# Fitting a minibinder to ferrous iron transport protein A

The binder in this series covers an exposed strand on ferrous iron transport protein A, along with a short helix beside it. That surface offers backbone hydrogen bonds and a mix of nonpolar, polar and charged side chains.

Target sequence: MFNRFTVAGAALQVLNVGDRGTIARFTETDSQILSHLQSLGLTQGKTIAVTQRHPNFMIRTEDGHLTLPPLLVSAIYVRLVGPQSDLEERNSRQNLER

Starting binder, 63 residues: SPYEAGLTREDVEDISRDIYAVFGGDVIVESAIRDGRFFSLLLLDKDTGERLLVEVYRLDAPQ

Structure prediction before any mutation:
Amino acid sequence: MFNRFTVAGAALQVLNVGDRGTIARFTETDSQILSHLQSLGLTQGKTIAVTQRHPNFMIRTEDGHLTLPPLLVSAIYVRLVGPQSDLEERNSRQNLER
Amino acid sequence: SPYEAGLTREDVEDISRDIYAVFGGDVIVESAIRDGRFFSLLLLDKDTGERLLVEVYRLDAPQ
Repeated sequence: MFNRFTVAGAALQVLNVGDRGTIARFTETDSQILSHLQSLGLTQGKTIAVTQRHPNFMIRTEDGHLTLPPLLVSAIYVRLVGPQSDLEERNSRQNLER
Repeated sequence: SPYEAGLTREDVEDISRDIYAVFGGDVIVESAIRDGRFFSLLLLDKDTGERLLVEVYRLDAPQ
């Protein structure tokens, strides 16, 4: 029973504790939400790790720990980081079309 | 529809299982857009009604 797909990117709200991602874009157009994200240092290219989901969503960045309200969590889309090199190696072994 | 992007019924079932494993959500794959081995998915969370954006990568491409 092998996975034939893997999650390469996702809205931040769906990541589990221990997952890491690089902010790739924002899924929100409200300028107040975007300004709030920017004021927290959450910009494209920032690497974050989810450290807690409950009772509050918390992340770790290079600048420290942040607690994110739900509106900010739902506005962030990330590319997954840690599984990427493992994914590339596994993909090469399982898919000879490379 | 995800099938217009070339996903099979089995693919959709596998994707749904992977999504459940990642975040525990019971989702419907409403649509997909293919870009090579990547599929950008619009998902409907059946419990909350929320639409979610997820991108998956095909590890074993069909030929």

Every structure here is predicted, and every binding outcome is inferred from those predictions rather than measured. Each trial is compared with the parent, the best design so far. Residues belong to the binder unless marked as the target's.

## Trial 1: Leu52→Phe

Problem: Leu52, on strand 3, rests against target Val14. Does Leu52→Phe improve recognition of the target?

Solution: No; predicted recognition is about the same, so the parent stays. The variant's pose is too uncertain to show what the ring touches.

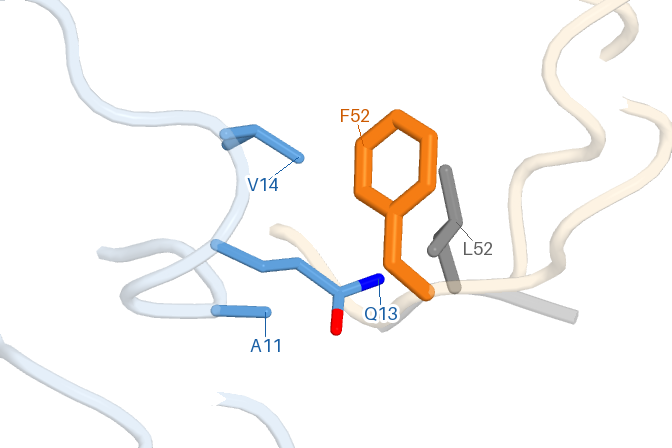
Leu52→Phe near target Ala11, Gln13 and Val14, with the old side chain gray, the new one orange and target residues blue. Throughout, dashed lines are the polar contacts of just the one model drawn; the text counts only contacts that most of the models share.

## Trial 2: Leu52→Glu and Glu55→Thr

Problem: On strand 3, Leu52 touches target Val14, while Glu55 makes backbone hydrogen bonds to target Ala8, Gly9 and Tyr77 and a salt bridge to target Arg79. Do Leu52→Glu and Glu55→Thr make a weaker or stronger partner?

Solution: Weaker, the prediction suggests. No reliable pose emerges, and neither mutation can be blamed alone.

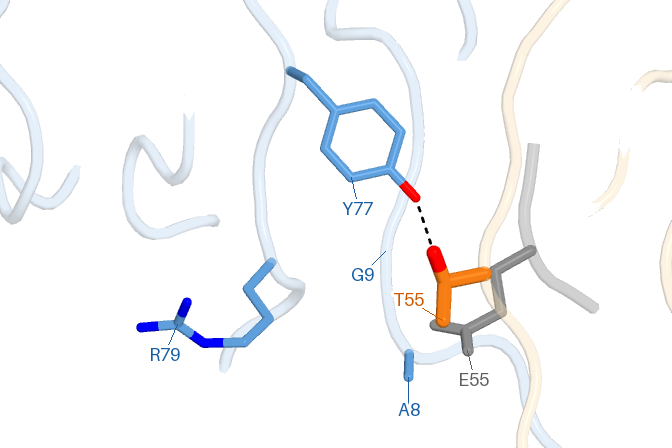
Glu55→Thr near target Ala8, Gly9, Tyr77 and Arg79.

## Trial 3: Leu7→Ser

Problem: Leu7, in a loop, leans on target Phe5. How does Leu7→Ser alter the interaction?

Solution: The predicted interaction is diminished. The pose is uncertain, but small, polar serine probably covers the ring poorly.

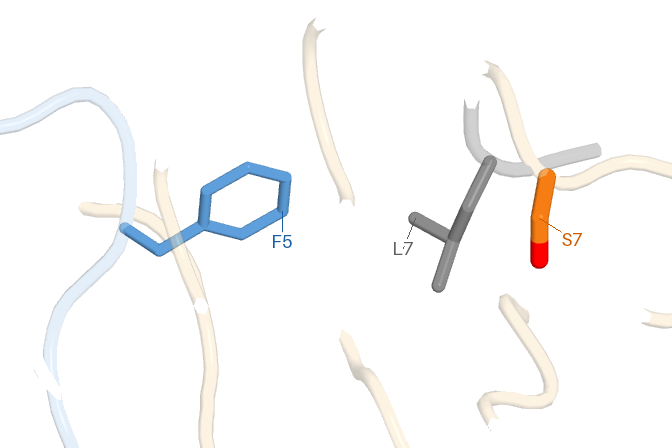
Leu7→Ser overlaid on the parent's pose, beside target Phe5.

## Trial 4: Gln63→Asn

Problem: Gln63, at the chain's end, makes no lasting contact with the target. Does Gln63→Asn improve recognition?

Solution: No; computed recognition is essentially unaffected. There is no dependable pose, though swapping similar amides on a free tail would plausibly matter little.

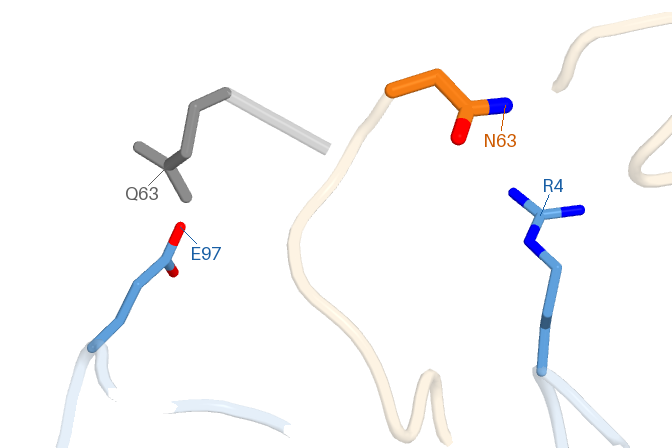
Gln63→Asn overlaid on the parent's pose, with target Arg4 and Glu97.

## Trial 5: Gly25→Arg

Problem: Loop residue Gly25 has no consistent target contact. Is the Gly25→Arg variant a weaker or stronger partner?

Solution: Far stronger, by prediction, and it becomes the parent. Arginine hydrogen-bonds to the backbone of target Gln13 and lies against target Val14. These contacts may outweigh the like charge of nearby target Arg53.

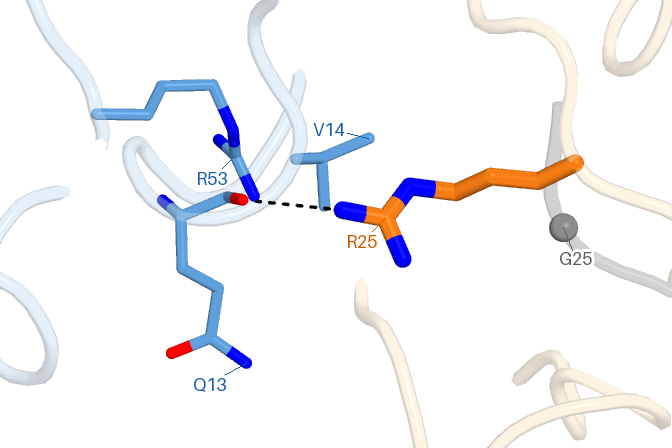
Gly25→Arg near target Gln13, Val14 and Arg53.

## Trial 6: Asp11→Trp and Asp14→Ser

Problem: Both aspartates, on helix 1, form salt bridges with target Arg4, and Asp11 also touches target Phe5. How do Asp11→Trp and Asp14→Ser alter the interaction?

Solution: The modelled interaction is greatly diminished. Trp11 meets target Phe5, Ser14 only grazes it, and Leu52 picks up target Gln13. Losing both salt bridges is the likely cost, though the mutations' effects cannot be separated.

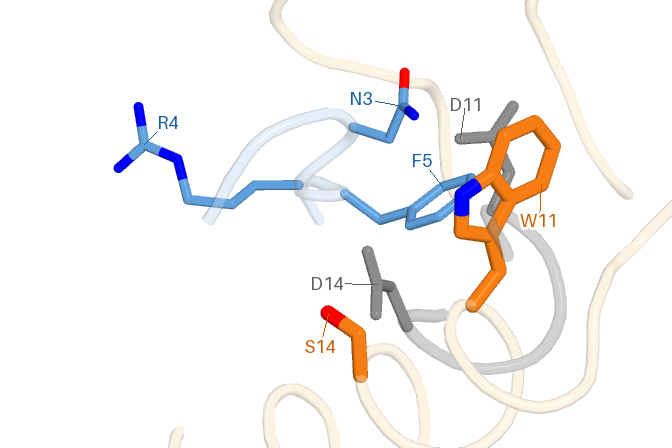
Asp11→Trp and Asp14→Ser near target Asn3, Arg4 and Phe5.

## Trial 7: Val56→Tyr

Problem: Val56, on strand 3, sits against target Phe5 and Val7. Does Val56→Tyr improve recognition?

Solution: No, predicted recognition worsens sharply. Tyrosine keeps both contacts and adds target Thr6, so contacts alone do not explain the drop. Its bulk may crowd the paired strands.

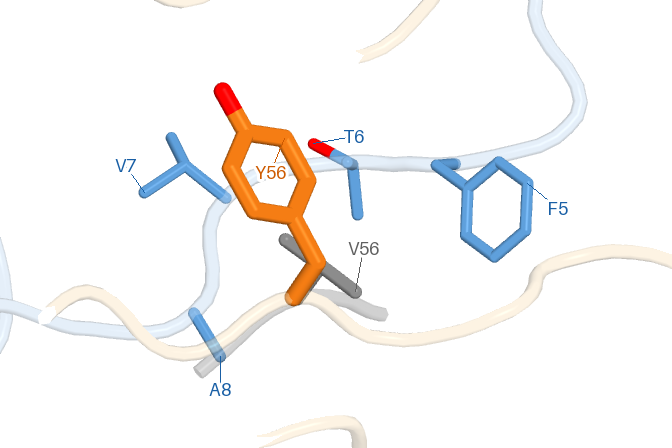
Val56→Tyr near target Phe5, Thr6, Val7 and Ala8.

## Trial 8: Phe39→Leu

Problem: Phe39, on strand 2, meets target Phe5. Is the Phe39→Leu variant a weaker or stronger partner?

Solution: Weaker, as modelled. Leucine still reaches target Phe5, but Leu7 no longer does, while Leu52 gains target Gln13. The smaller side chain may loosen the pocket around the target's ring.

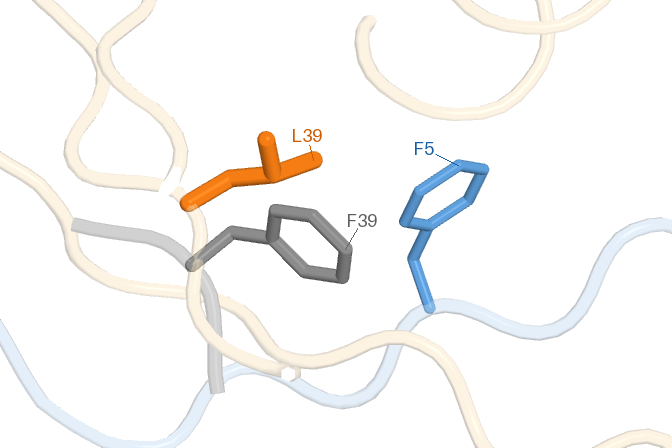
Phe39→Leu beside target Phe5.

## Trial 9: Phe23→Leu

Problem: Phe23, on helix 1, nestles among target Val7, Val14, Leu15 and Leu80, with a backbone hydrogen bond to target Asn16. How does Phe23→Leu alter the interaction?

Solution: The computed interaction is much diminished. Leucine retains only target Val14, and Arg25 loses its hydrogen bond to target Gln13. Leucine seems too small to span this nonpolar patch.

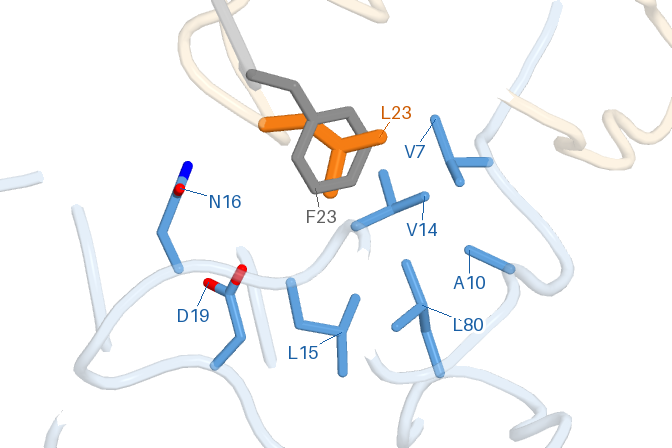
Phe23→Leu near target Val7, Val14, Leu15, Asn16 and Leu80.

## Trial 10: Leu53→Glu

Problem: Leu53, on strand 3, pairs backbone to backbone with target Ala11. Does Leu53→Glu improve recognition?

Solution: No, recognition is predicted to worsen. The backbone bond survives, leaving the cause unclear. Leu53 touches target Tyr77 in the starting design, so a charge may be unwelcome here.

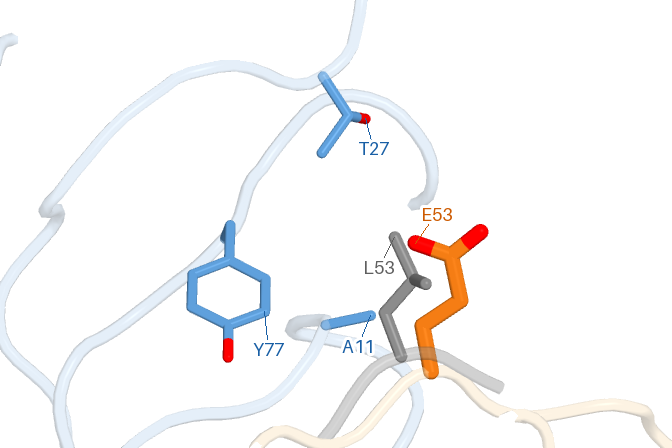
Leu53→Glu near target Ala11, Thr27 and Tyr77.

## Trial 11: Tyr57→Glu

Problem: Tyr57, on strand 3, lies against target Thr6 and pairs with its backbone. Is the Tyr57→Glu variant a weaker or stronger partner?

Solution: Stronger, the prediction indicates, and Glu57 joins Arg25 in the parent. Glutamate keeps only the backbone pairing, while Asp14 gains contact with target Phe5. The ring appears dispensable, but these shifts do not clearly explain the gain.

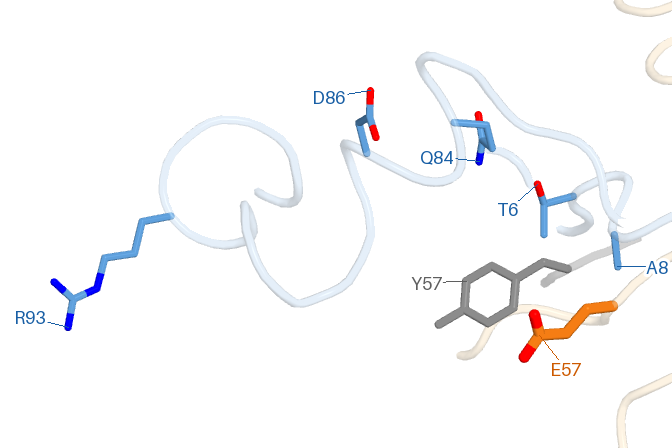
Tyr57→Glu with target Thr6, Ala8, Gln84, Asp86 and Arg93.

## Trial 12: Glu55→Arg

Problem: In this parent, Glu55 makes backbone hydrogen bonds to target Ala8, Gly9 and Tyr77. How does Glu55→Arg alter the interaction?

Solution: The predicted interaction is diminished. Strand pairing holds, but arginine leans on target Tyr77 without the hydrogen bond, and Leu53 loses contact with that ring. Repulsion from the target's own Arg25 may add to the cost.

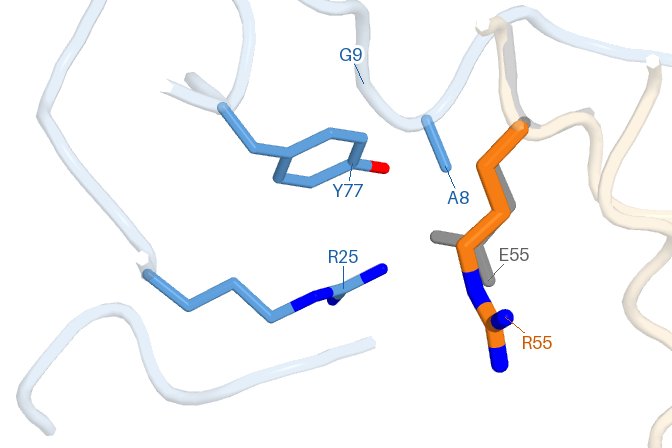
Glu55→Arg near target Ala8, Gly9, Arg25 and Tyr77.

## Trial 13: Glu55→Tyr

Problem: The parent keeps Glu55 and its bonds to target Ala8, Gly9 and Tyr77. Does Glu55→Tyr improve recognition?

Solution: No, modelled recognition worsens. Tyrosine preserves strand pairing and touches target Gly9 and Tyr77, but the hydrogen bond to the latter disappears again. Since a neutral replacement also suffers, repulsion is unlikely to be the whole story at this position.

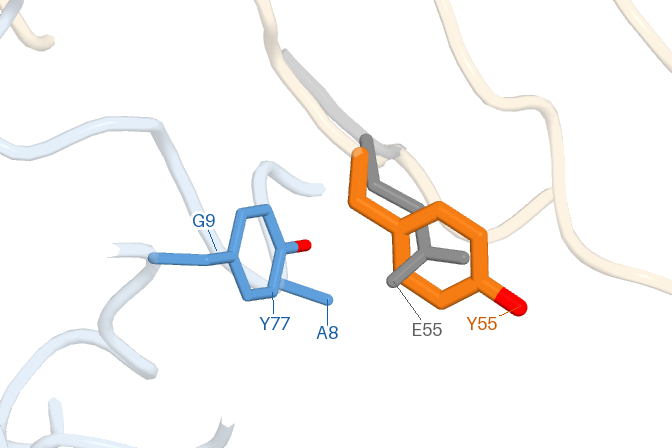
Glu55→Tyr near target Ala8, Gly9 and Tyr77.

## Trial 14: Ile15→Tyr

Problem: Ile15, on helix 1, presses against target Phe5. Is the Ile15→Tyr variant a weaker or stronger partner?

Solution: Much weaker, as computed. Without a trustworthy pose the reason is a guess, but tyrosine may overfill the pocket holding target Phe5.

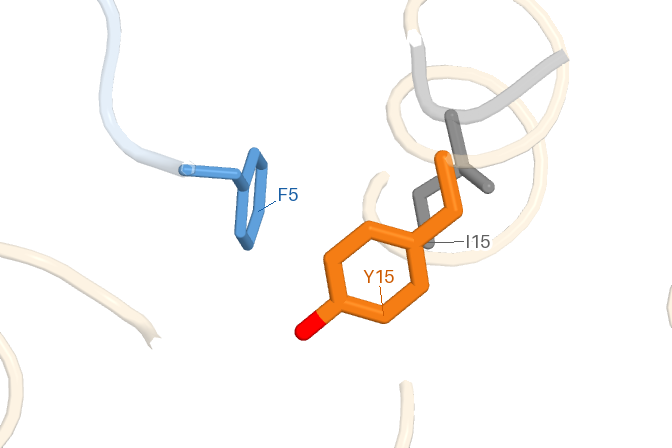
Ile15→Tyr beside target Phe5.

## Trial 15: Leu52→Tyr

Problem: Leu52 still rests on target Val14. How does Leu52→Tyr alter the interaction?

Solution: The predicted interaction is enhanced, and Tyr52 is carried forward. It covers target Gln13 and Val14, although Arg51 loses a backbone hydrogen bond to target Gln13. Phenylalanine makes little difference in trial 1, so the hydroxyl may suit this partly polar spot, but the two parents differ.

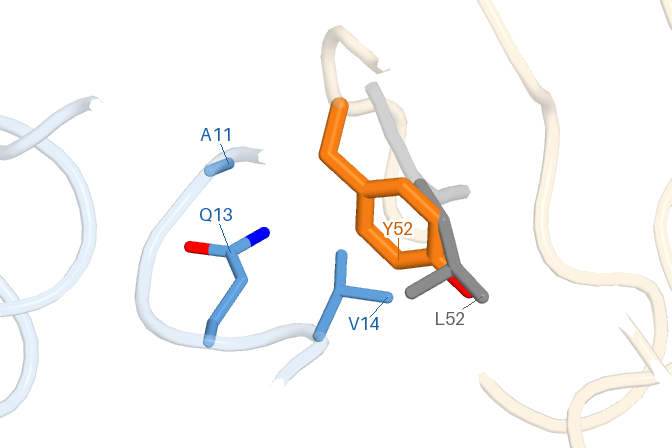
Leu52→Tyr near target Ala11, Gln13 and Val14.

## Trial 16: Asp18→Leu

Problem: Asp18, on helix 1, just brushes target Phe5. Does Asp18→Leu improve recognition?

Solution: No; computed recognition is about level, and the parent stays. Leucine reaches target Phe5, Thr6 and Val7. Tyr20 and Ala21 gain backbone hydrogen bonds to target Asn91, and Ala21 meets target Glu88. Val56 loses target Val7, which may offset these additions.

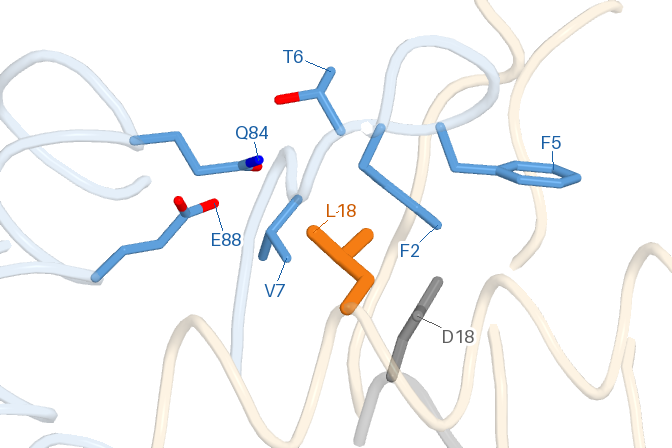
Asp18→Leu near target Phe5, Thr6, Val7 and Glu88.

## Trial 17: Arg25→Lys

Problem: In the current parent, binder Arg25 sits near target Arg53 without its earlier contacts. Is the Arg25→Lys variant a weaker or stronger partner?

Solution: Far weaker, by prediction. Lysine touches target Val14 and keeps a positive charge near target Arg53. The contacts do not account for so large a drop.

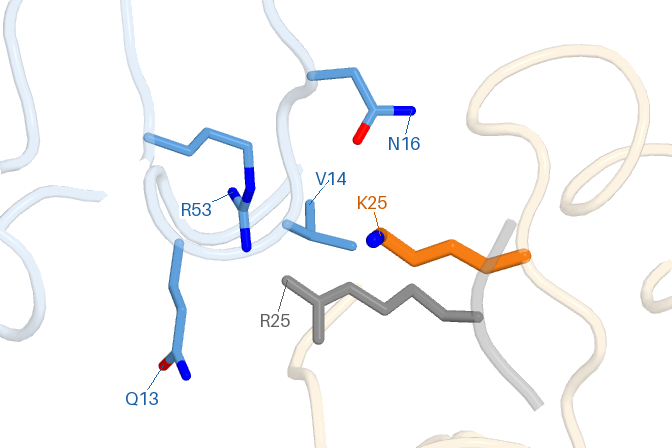
Arg25→Lys near target Gln13, Val14, Asn16 and Arg53.

## Trial 18: Asp18→Leu and Arg25→Leu

Problem: Asp18 skims target Phe5, and binder Arg25 lies near target Arg53. How do Asp18→Leu and Arg25→Leu alter the interaction?

Solution: The modelled interaction is enhanced, and both mutations are kept. Leu18 again covers target Phe5, Thr6 and Val7, the contacts with target Glu88 and Asn91 return, and Leu25 meets target Val14. Asp18→Leu alone is neutral, so Arg25→Leu appears to tip the balance, at least alongside Leu18. It may help by covering target Val14 without placing a like charge near target Arg53.

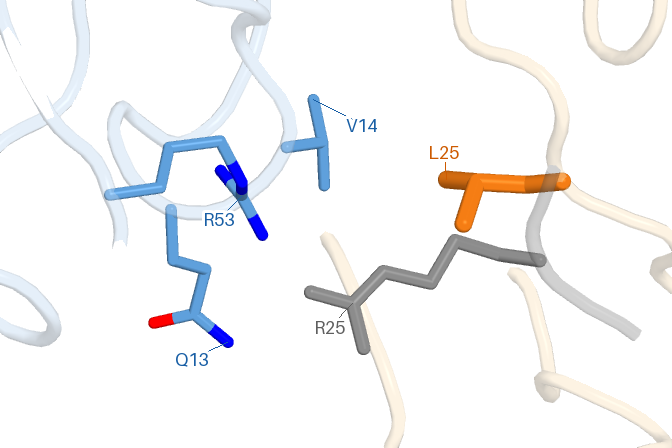
Arg25→Leu near target Gln13, Val14 and Arg53.

## The best design

The best variant carries Asp18→Leu, Gly25→Leu, Leu52→Tyr and Tyr57→Glu. It has a confidently modelled interface and is predicted to bind far better than the start.

Its sequence: SPYEAGLTREDVEDISRLIYAVFGLDVIVESAIRDGRFFSLLLLDKDTGERYLVEVERLDAPQ

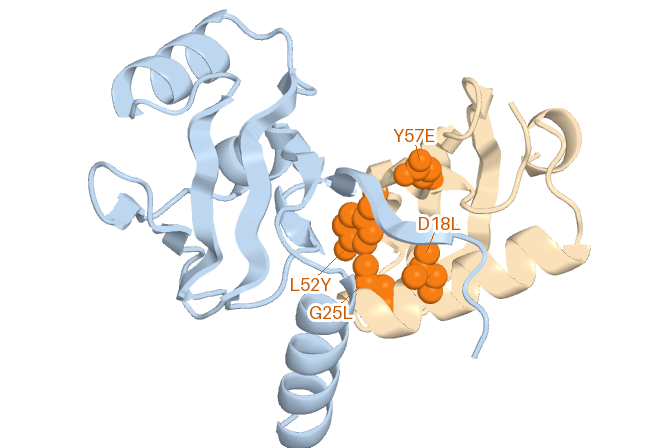
The whole complex, with the target pale blue, the binder pale orange and side chains that differ from the start as orange spheres.

## What this target wants from a binder

The predictions favor a strand that pairs with the target's backbone through binder positions 53, 55, 57 and 59, with leucine at 53 and glutamate at 55 and 57. Beside it, they favor a nonpolar pocket for target Phe5, built from Leu7, Ile15, Phe39 and Val56, and acidic side chains at 11 and 14 facing target Arg4.

Around target Val14, the preferred residues are phenylalanine at 23, tyrosine at 52 and, in company with Leu18, leucine at 25.

The predictions argue against tyrosine at 15 or 56, smaller side chains at 7, 23 or 39, lysine at 25, glutamate at 53, arginine or tyrosine at 55, and removing both acids that face target Arg4.